Q: What is the target?

A: It is a nucleoid-associated protein from Actinomycetes, possibly just one domain of it. Every structure and binding outcome here is computed by a prediction model, not measured.

Q: The target sequence is: MAHENEMQDFMRQAQEITAQMRAASEQMARHEVVGTAADGAVRVAMTPTGDVSSVRIESRAVDLDDLPRLERHVAQAVQNALDNVRGVAEQLMRPLTDGLSRLGEE

The starting binder, an antibody Fv, is: VH: EVQLVQSGAEVKKPGSSVKVSCKASGGTDDDYSISWVRQAPGQGLEWMGGIYPGFGSTNYAQKFQGRVTITADESTSTAYMELSSLRSEDTAVYYCARIDEDAGYDAFDSWGQGTLVTVSS VL: NFMLTQPHSVSESPGKTVTISCTRSSGNILALIVYWYQQRPGSAPTTVIYRNIHRPSGVPDRFSGSIDSSSNSASLTISGLKTEDEADYYCQSYDDSLRVHVFGGGTKLTVL

Backbone model:
């Protein structure tokens, strides 16, 4: 009796975490995040799951006598997009982290 | 590390113009942008516009389009904001703020001390 | 072409936790990169959170940032409140299609 009630509570909480994981995955797949640099002249778009959707470089960001500057701006835009992706992923996973902690307490 | 020093407080009459300067020192590179942000007494921060001197490009908030002009003189590391046709509601503290376009840290990372512009008759 | 809406004021006792929201009026908050600034009276703003969740060097770890897609908002959370945290707080982001910066209306934090 008491053992069966503990198992039912565990399974219910596990089912809730599974539903939250599915919802987070669906939100990640639907969103496109953008990182920019050089006053918006360099843009990188990607999904929270890590797929790069596009890179756009405006001609004003290109100086053939200073390609290292463009290279720095591209790296900055990629890093900004990745930081936005990390923030989205961490926010969507927070309910799962809290749920897992509650299971460990029980 | 980068310091922004602005020109001093000004008292202006309605209908006149004001030009505020913002001089940068201590920087290690030239790839930056400067924005102008104002704050009326007891109010929040309001972005007015900015300049990216490396491209010579400017952008302005719609509210200020046609009244504000932002320029930069790279030889003196100084940016300027000129606001014309002043009204009493333009009374505010005007800040310049800098983004280091080369850093992986792209917030407004340096702010000037602010310039109080008072518009009264 | 979006606005960032913040509560006008929040208050809490020393040692407690507050959360300041920053709600995007149109479009998805997940498409923005959000920054948070602290402004004490008579002073220029300083950065407390950049790129949604990161703290600059020198900012205590009791300051944290988060994003909530269900409420379409970003949040600044300050735990272990101290009296020196009493200040105005602004969220800010960038509209890359218009190339303009957008500030929230600001939140006055009072520590009783």
């Amino acid at each position: 009796m008491a053992h069966e009630n503990e198992m039912q509570d565990f399974m219910r909480q596990a089912q809730e975490i599974t539903a939250q994981m599915r919802a987070a995955s669906e939100q990640m797949a639907r969103h496109e995040v953008v990182g920019t640099a050089a006053d918006g002249a360099v843009r990188v778009a990607m999904t929270p799951t890590g797929d790069v959707s596009s890179v756009r470089i405006e001609s004003r960001a290109v100086d053939l006598d200073d390609l290292p500057r463009l290279e720095r701006h591209v790296a900055q835009a990629v890093q900004n997009a990745l930081d936005n992706v990390r923030g989205v992923a961490e926010q969507l996973m927070r309910p799962l982290t809290d749920g897992l902690s509650r299971l460990g307490e029980e | 590390e980068v310091q922004l020093v602005q020109s001093g407080a000004e008292v202006k009459k309605p209908g006149s113009s004001v030009k505020v300067s913002c001089k940068a020192s201590g920087g290690t590179d030239d790839d930056y942008s400067i924005s102008w942000v104002r704050q009326a007494p007891g109010q929040g921060l309001e972005w007015m516009g900015g300049i990216y001197p490396g491209f010579g490009s400017t952008n302005y908030a719609q509210k200020f389009q046609g009244r504000v002009t932002i320029t930069a003189d790279e030889s003196t590391s100084t940016a300027y904001m000129e606001l014309s046709s002043l009204r009493s509601e333009d009374t505010a503290v005007y800040y310049c703020a800098r983004i280091d376009e080369d850093a992986g840290y792209d917030a407004f990372d340096s702010w000037g001390q602010g310039t109080l512009v008072t518009v009264s008759s | 072409n979006f606005m960032l809406t913040q509560p006008h004021s929040v208050s809490e006792s020393p040692g407690k936790t507050v959360t300041i929201s920053c709600t995007r009026s149109s479009g998805n908050i997940l498409a923005l990169i959000v920054y948070w600034y602290q402004q004490r009276p008579g002073s220029a703003p300083t950065t407390v959170i950049y790129r949604n969740i990161h703290r600059p060097s020198g900012v205590p770890d009791r300051f944290s940032g988060s994003i909530d897609s269900s409420s379409n908002s970003a949040s600044l959370t300050i735990s272990g409140l101290k009296t020196e945290d009493e200040a105005d707080y602004y969220c800010q982001s960038y509209d890359d299609s218009l190339r303009v910066h957008v500030f929230g209306g600001g939140t006055k934090l009072t520590v009783l």

Where is the site?

A: It spans target strands, loops and helices, including the stretch from H31 to R43 and the helical residues R69, H73, N80 and V88. Numbering is sequential along each chain, not by an antibody scheme.

Q: The first step changes heavy-chain Y to V at position 52, in CDR-H2, and light-chain R to H at position 99, in CDR-L3. Could that weaken the interaction?

A: The start has no reliable pose, so the old contacts are unknown. Yes, the pair likely weakens it. The variant cannot be placed reliably either, leaving the result unexplained. The start remains the incumbent, the best design so far.

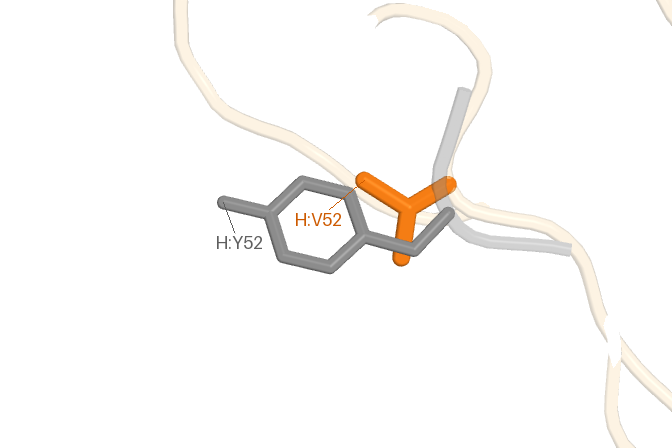
Heavy-chain Y to V at position 52, with the old binder laid onto the new pose, shows the old side chain gray and the new orange, while target residues, otherwise blue, are too distant to draw. Here and below, any dashes link polar atoms that lie close in one sampled model; the text follows the consensus of the predictions, so the two can differ.

Q: How would you characterise heavy-chain Y to N at position 52 with D to E at position 102, in CDR-H3?

A: The old contacts are again unknown. The bound state is predicted to be destabilised, with no trustworthy pose to say why. Both mutations are dropped.

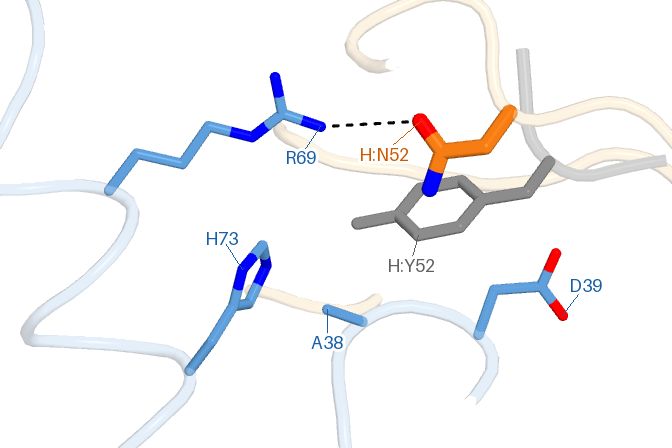
Heavy-chain Y to N at position 52, with target A38, D39, R69 and H73.

Q: Suppose someone swaps heavy-chain F to Y at position 55, in CDR-H2, and light-chain D to A at position 96, in CDR-L3. Is that an upgrade?

A: Neither old residue has assignable partners. The prediction is more of a wash, and the pose stays uncertain. The start stands.

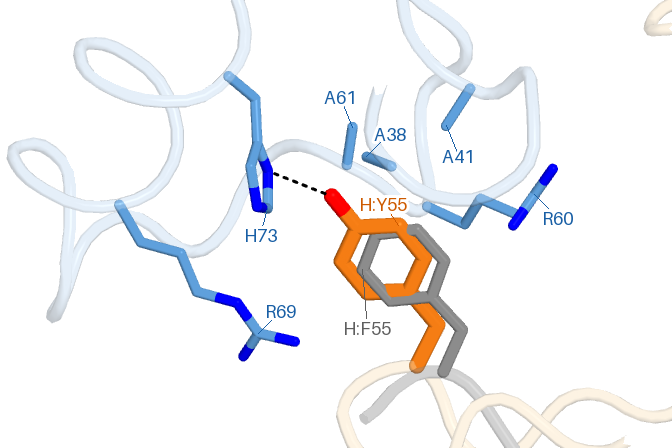
Heavy-chain F to Y at position 55, with target A38, R60, A61 and H73.

Q: Is binding lower or higher after light-chain H to Y at position 54, in CDR-L2, and R to M at position 99, both lacking known contacts?

A: Higher, as modelled, and a defined pose emerges. Light-chain Y54 rests against target D83 and hydrogen-bonds to its backbone, while light-chain M99 lies against target E58. Tyrosine's longer reach and methionine's flexible, uncharged chain may both help, but their effects are not separated. This becomes the incumbent.

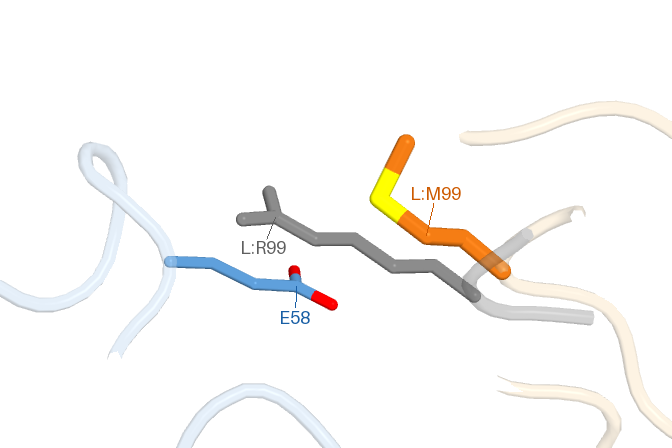
Light-chain R to M at position 99, with target E58 and the old binder overlaid on the new pose.

Q: Light-chain L30, in CDR-L1, touches target H31 and V88. Does L to F at position 30 damage the interface?

A: No, it is predicted to benefit binding. Phenylalanine keeps the same partners, and its broad ring probably covers them more fully. The mutation joins the incumbent.

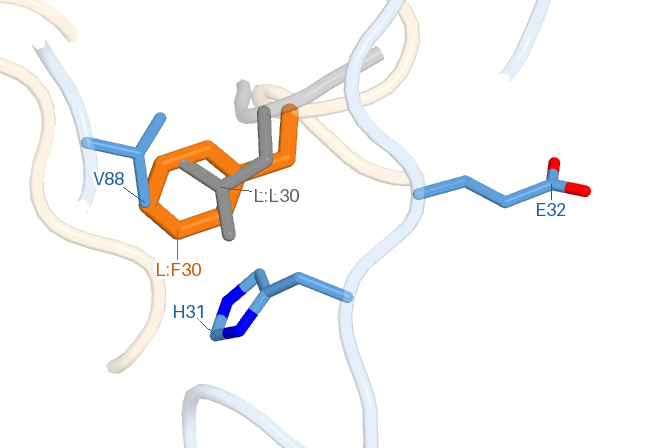
Light-chain L to F at position 30, with target H31, E32 and V88.

Q: The backbone of light-chain A31, in CDR-L1, hydrogen-bonds to target R43. Light-chain Y94, in CDR-L3, touches target G40 and hydrogen-bonds to E58 and R60. Is binding lost with A to M at position 31 and Y to S at position 94?

A: Yes, predicted binding declines. Methionine meets target H31 but loses the R43 bond, and serine makes no lasting contact. Target D39 loses heavy-chain S33 and sits near the like charge of heavy-chain E101. Either mutation could be responsible, and neither is kept.

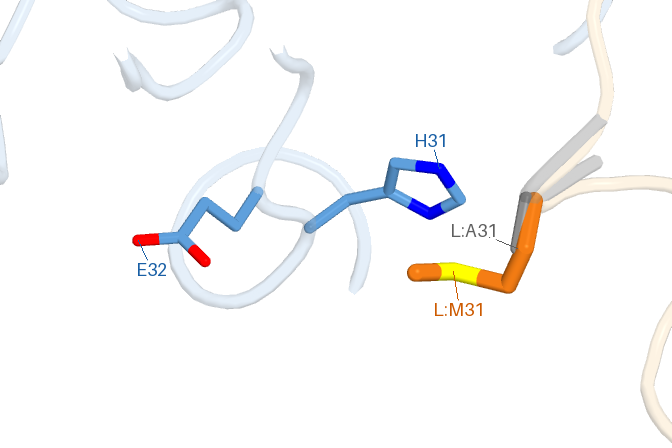
Light-chain A to M at position 31, with target H31 and E32 and the old binder overlaid on the new pose.

Q: Heavy-chain D31, in CDR-H1, forms a salt bridge with target R72 and touches and hydrogen-bonds to H73. Heavy-chain D106, in CDR-H3, hydrogen-bonds to target N80. Could D to G at position 31 and D to Y at position 106 weaken the interaction?

A: Yes, it is expected to weaken greatly. Glycine holds nothing steadily, tyrosine hydrogen-bonds to target T36 and leans on N80, and the pose shifts. Lost charge pairing, added bulk or both may be the cause. The incumbent stays.

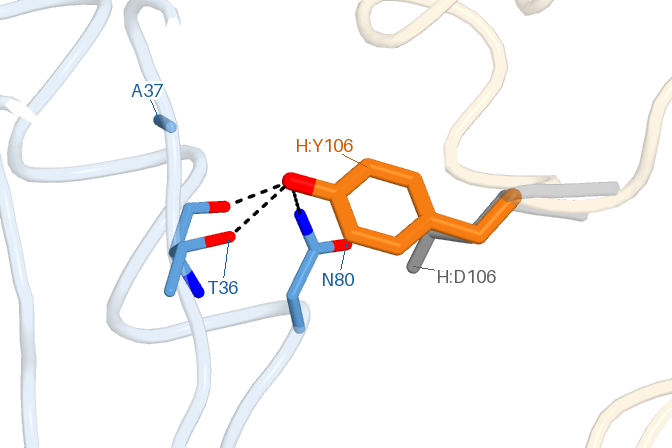
Heavy-chain D to Y at position 106, with target T36, A37 and N80 and the old binder overlaid on the new pose.

Q: Heavy-chain S57, in CDR-H2, lies against target R60, and light-chain Y54 bonds to the target's D83 backbone. What is the impact of S to P at position 57 with Y to T at position 54?

A: The modelled bound state is greatly destabilised, and no dependable pose remains. Proline may distort its loop, and threonine may be too short to reach the target backbone. Both are discarded.

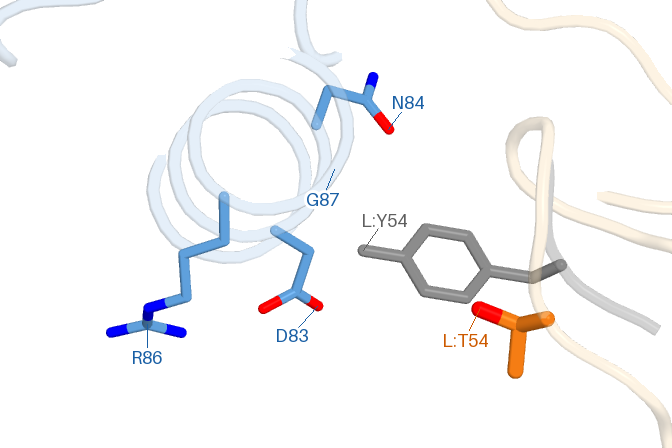
Light-chain Y to T at position 54, with target D83, N84, R86 and G87.

Q: The backbone of heavy-chain G54, in CDR-H2, hydrogen-bonds to target R69. Light-chain I53, in CDR-L2, touches target G87 and Q91. Would G to W at position 54 with I to F at position 53 be an upgrade?

A: Yes, a large predicted upgrade. Tryptophan lies against target D66 and R69, while phenylalanine adds V88 to isoleucine's partners. Light-chain N52 gains a hydrogen bond to target N84, as light-chain R51 loses one to target N80. The rings plausibly bury more surface, though neither can be credited alone. Both enter the incumbent.

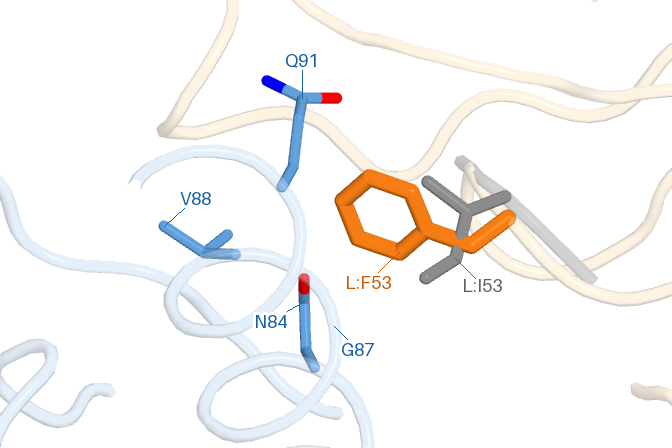
Light-chain I to F at position 53, with target N84, G87, V88 and Q91.

Q: Light-chain D96 forms salt bridges with target R43 and R56. Is binding lower or higher after D to E at position 96?

A: Neither; it is computed to be essentially the same. Glutamate keeps the R43 bridge but not the R56 one, suggesting that the latter is dispensable. The incumbent retains aspartate.

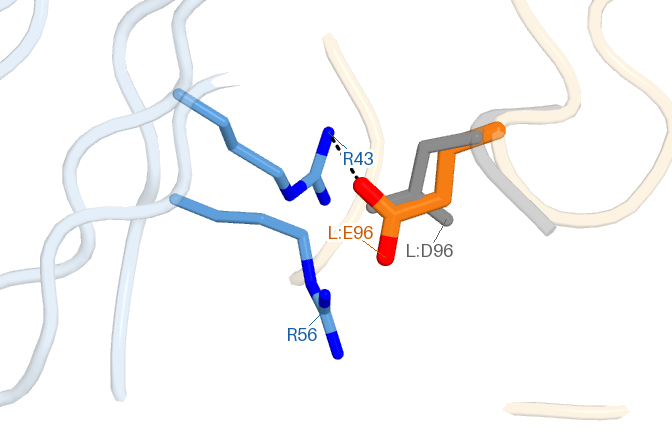
Light-chain D to E at position 96, with target R43 and R56.

Q: Heavy-chain D106 bonds to target N80, and light-chain N52, in CDR-L2, to target N84. Do D to H at position 106 and N to Y at position 52 damage the interface?

A: Yes, predicted binding suffers badly. Histidine still bonds to N80, but tyrosine loses N84 and only grazes target R86. The pose shifts, parting heavy-chain S33 from target D39. Larger side chains may fit poorly against this helix, and the pair is rejected.

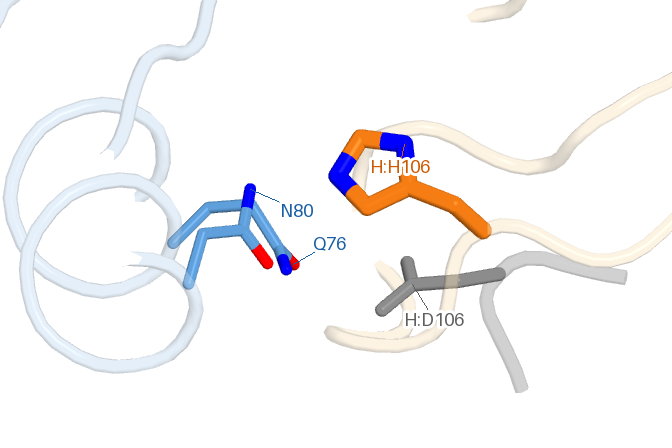
Heavy-chain D to H at position 106, with target Q76 and N80 and the old binder overlaid on the new pose.

Q: Light-chain A31 still has its backbone bond to target R43. Is binding lost with A to F at position 31 alone?

A: Yes, modelled binding declines sharply. The ring meets target E32, but the R43 bond disappears, as it does with methionine. Bulk here probably keeps the backbone from approaching closely. Alanine stays.

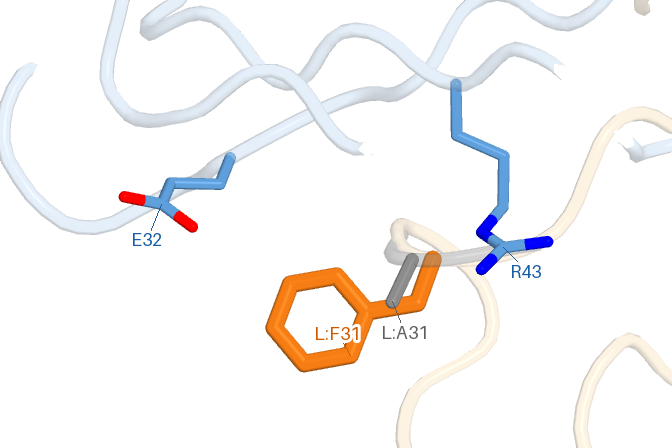
Light-chain A to F at position 31, with target E32 and R43.

Q: Heavy-chain W54 touches target D66 and R69, and light-chain Y54 bonds to the target backbone at D83 and G87. Could heavy-chain W to M at position 54 and light-chain Y to N at position 54 weaken the interaction?

A: Unlikely; it is expected to stay similar. Methionine keeps the R69 contact, while asparagine finds no stable partner. Neither ring seems essential in this combination, but the incumbent is unchanged.

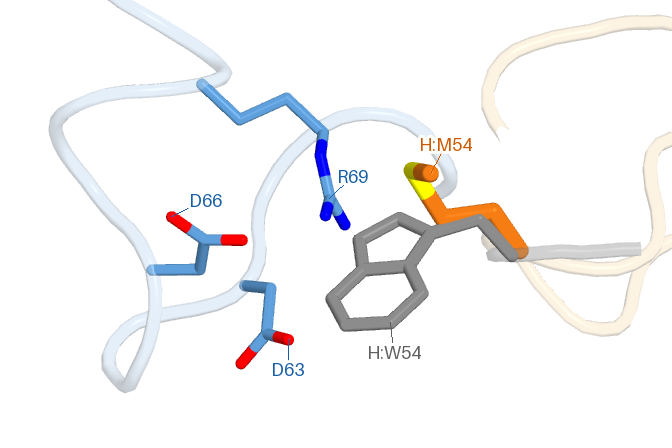
Heavy-chain W to M at position 54, with target D63, D66 and R69.

Q: Light-chain Y94 now just rests on target G40. How would you characterise Y to H at position 94?

A: The predicted bound state is about unaltered. Histidine only brushes target D39 and G40. Gains elsewhere, such as heavy-chain Y52 bonding to target H73, may offset the losses. Tyrosine is retained.

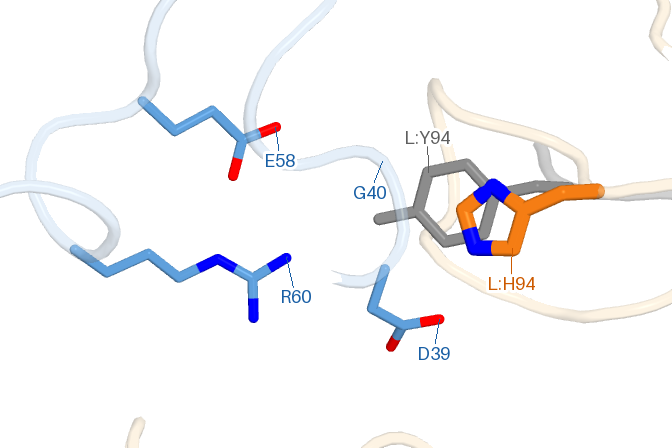
Light-chain Y to H at position 94, with target D39, G40, E58 and R60.

Q: Heavy-chain E101, in CDR-H3, bonds to the target backbone at A38 and D39, and light-chain Y94 touches target G40. Would E to Q at position 101 with Y to V at position 94 be an upgrade?

A: No, more of a wash in the predictions. Glutamine keeps those bonds and adds others to target D39 and Q76, while valine scarcely reaches D39. The backbone bonds apparently need no negative charge. Neither mutation is carried forward.

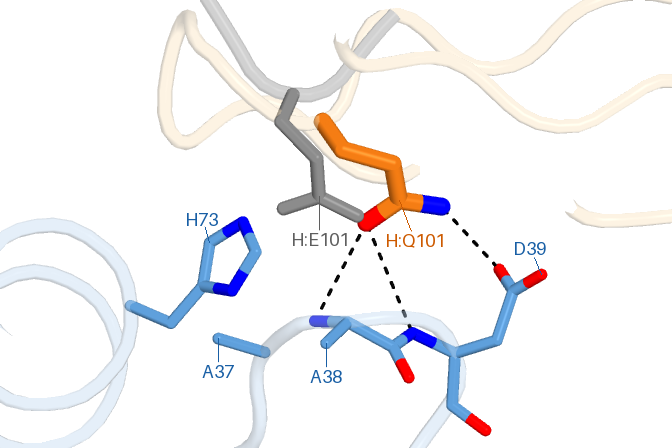
Heavy-chain E to Q at position 101, with target A37, A38, D39 and H73.

Q: Which design is best overall?

A: The incumbent, carrying heavy-chain W54 and light-chain F30, F53, Y54 and M99. It is predicted to bind far better than the start, with moderate confidence in its interface. Its sequence is: VH: EVQLVQSGAEVKKPGSSVKVSCKASGGTDDDYSISWVRQAPGQGLEWMGGIYPWFGSTNYAQKFQGRVTITADESTSTAYMELSSLRSEDTAVYYCARIDEDAGYDAFDSWGQGTLVTVSS VL: NFMLTQPHSVSESPGKTVTISCTRSSGNIFALIVYWYQQRPGSAPTTVIYRNFYRPSGVPDRFSGSIDSSSNSASLTISGLKTEDEADYYCQSYDDSLMVHVFGGGTKLTVL

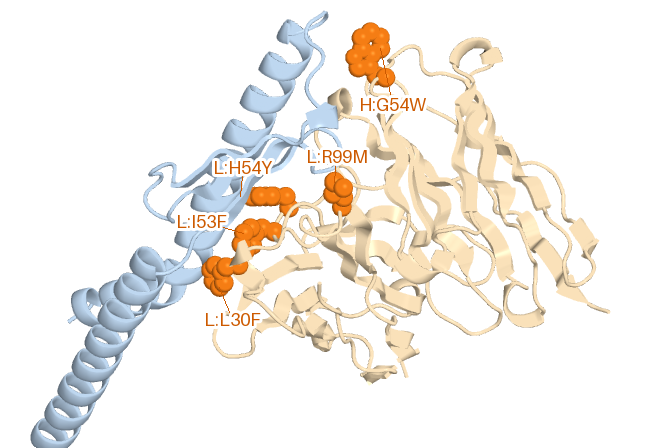
The final complex, with the target pale blue, the binder pale orange and side chains that differ from the start as orange spheres.

Q: What does this target want from a binder?

A: The predictions favor aromatic cover around target H31, V88 and Q91 from light-chain F30 and F53, with only F30 tested alone. They also favor designs with a large side chain, tryptophan or methionine, at heavy-chain 54 against target R69. Light-chain Y54 and M99 help as a pair, though the tyrosine appears replaceable.

Polar contacts complete the modelled interface. Acidic heavy-chain D30 and D31 face target R69, and either acid at light-chain 96 pairs with target R43. Heavy-chain S33 and E101 hold the target loop around D39, while compact heavy-chain D106 and light-chain N52 bond to target N80 and N84. Light-chain 94 tolerates some variety.

Above all, the predictions favor keeping light-chain 31 small. On the weaker evidence of paired mutations, they also argue against rings at heavy-chain 106 or light-chain 52, glycine at heavy-chain 31, proline at heavy-chain 57, and replacing heavy-chain Y52.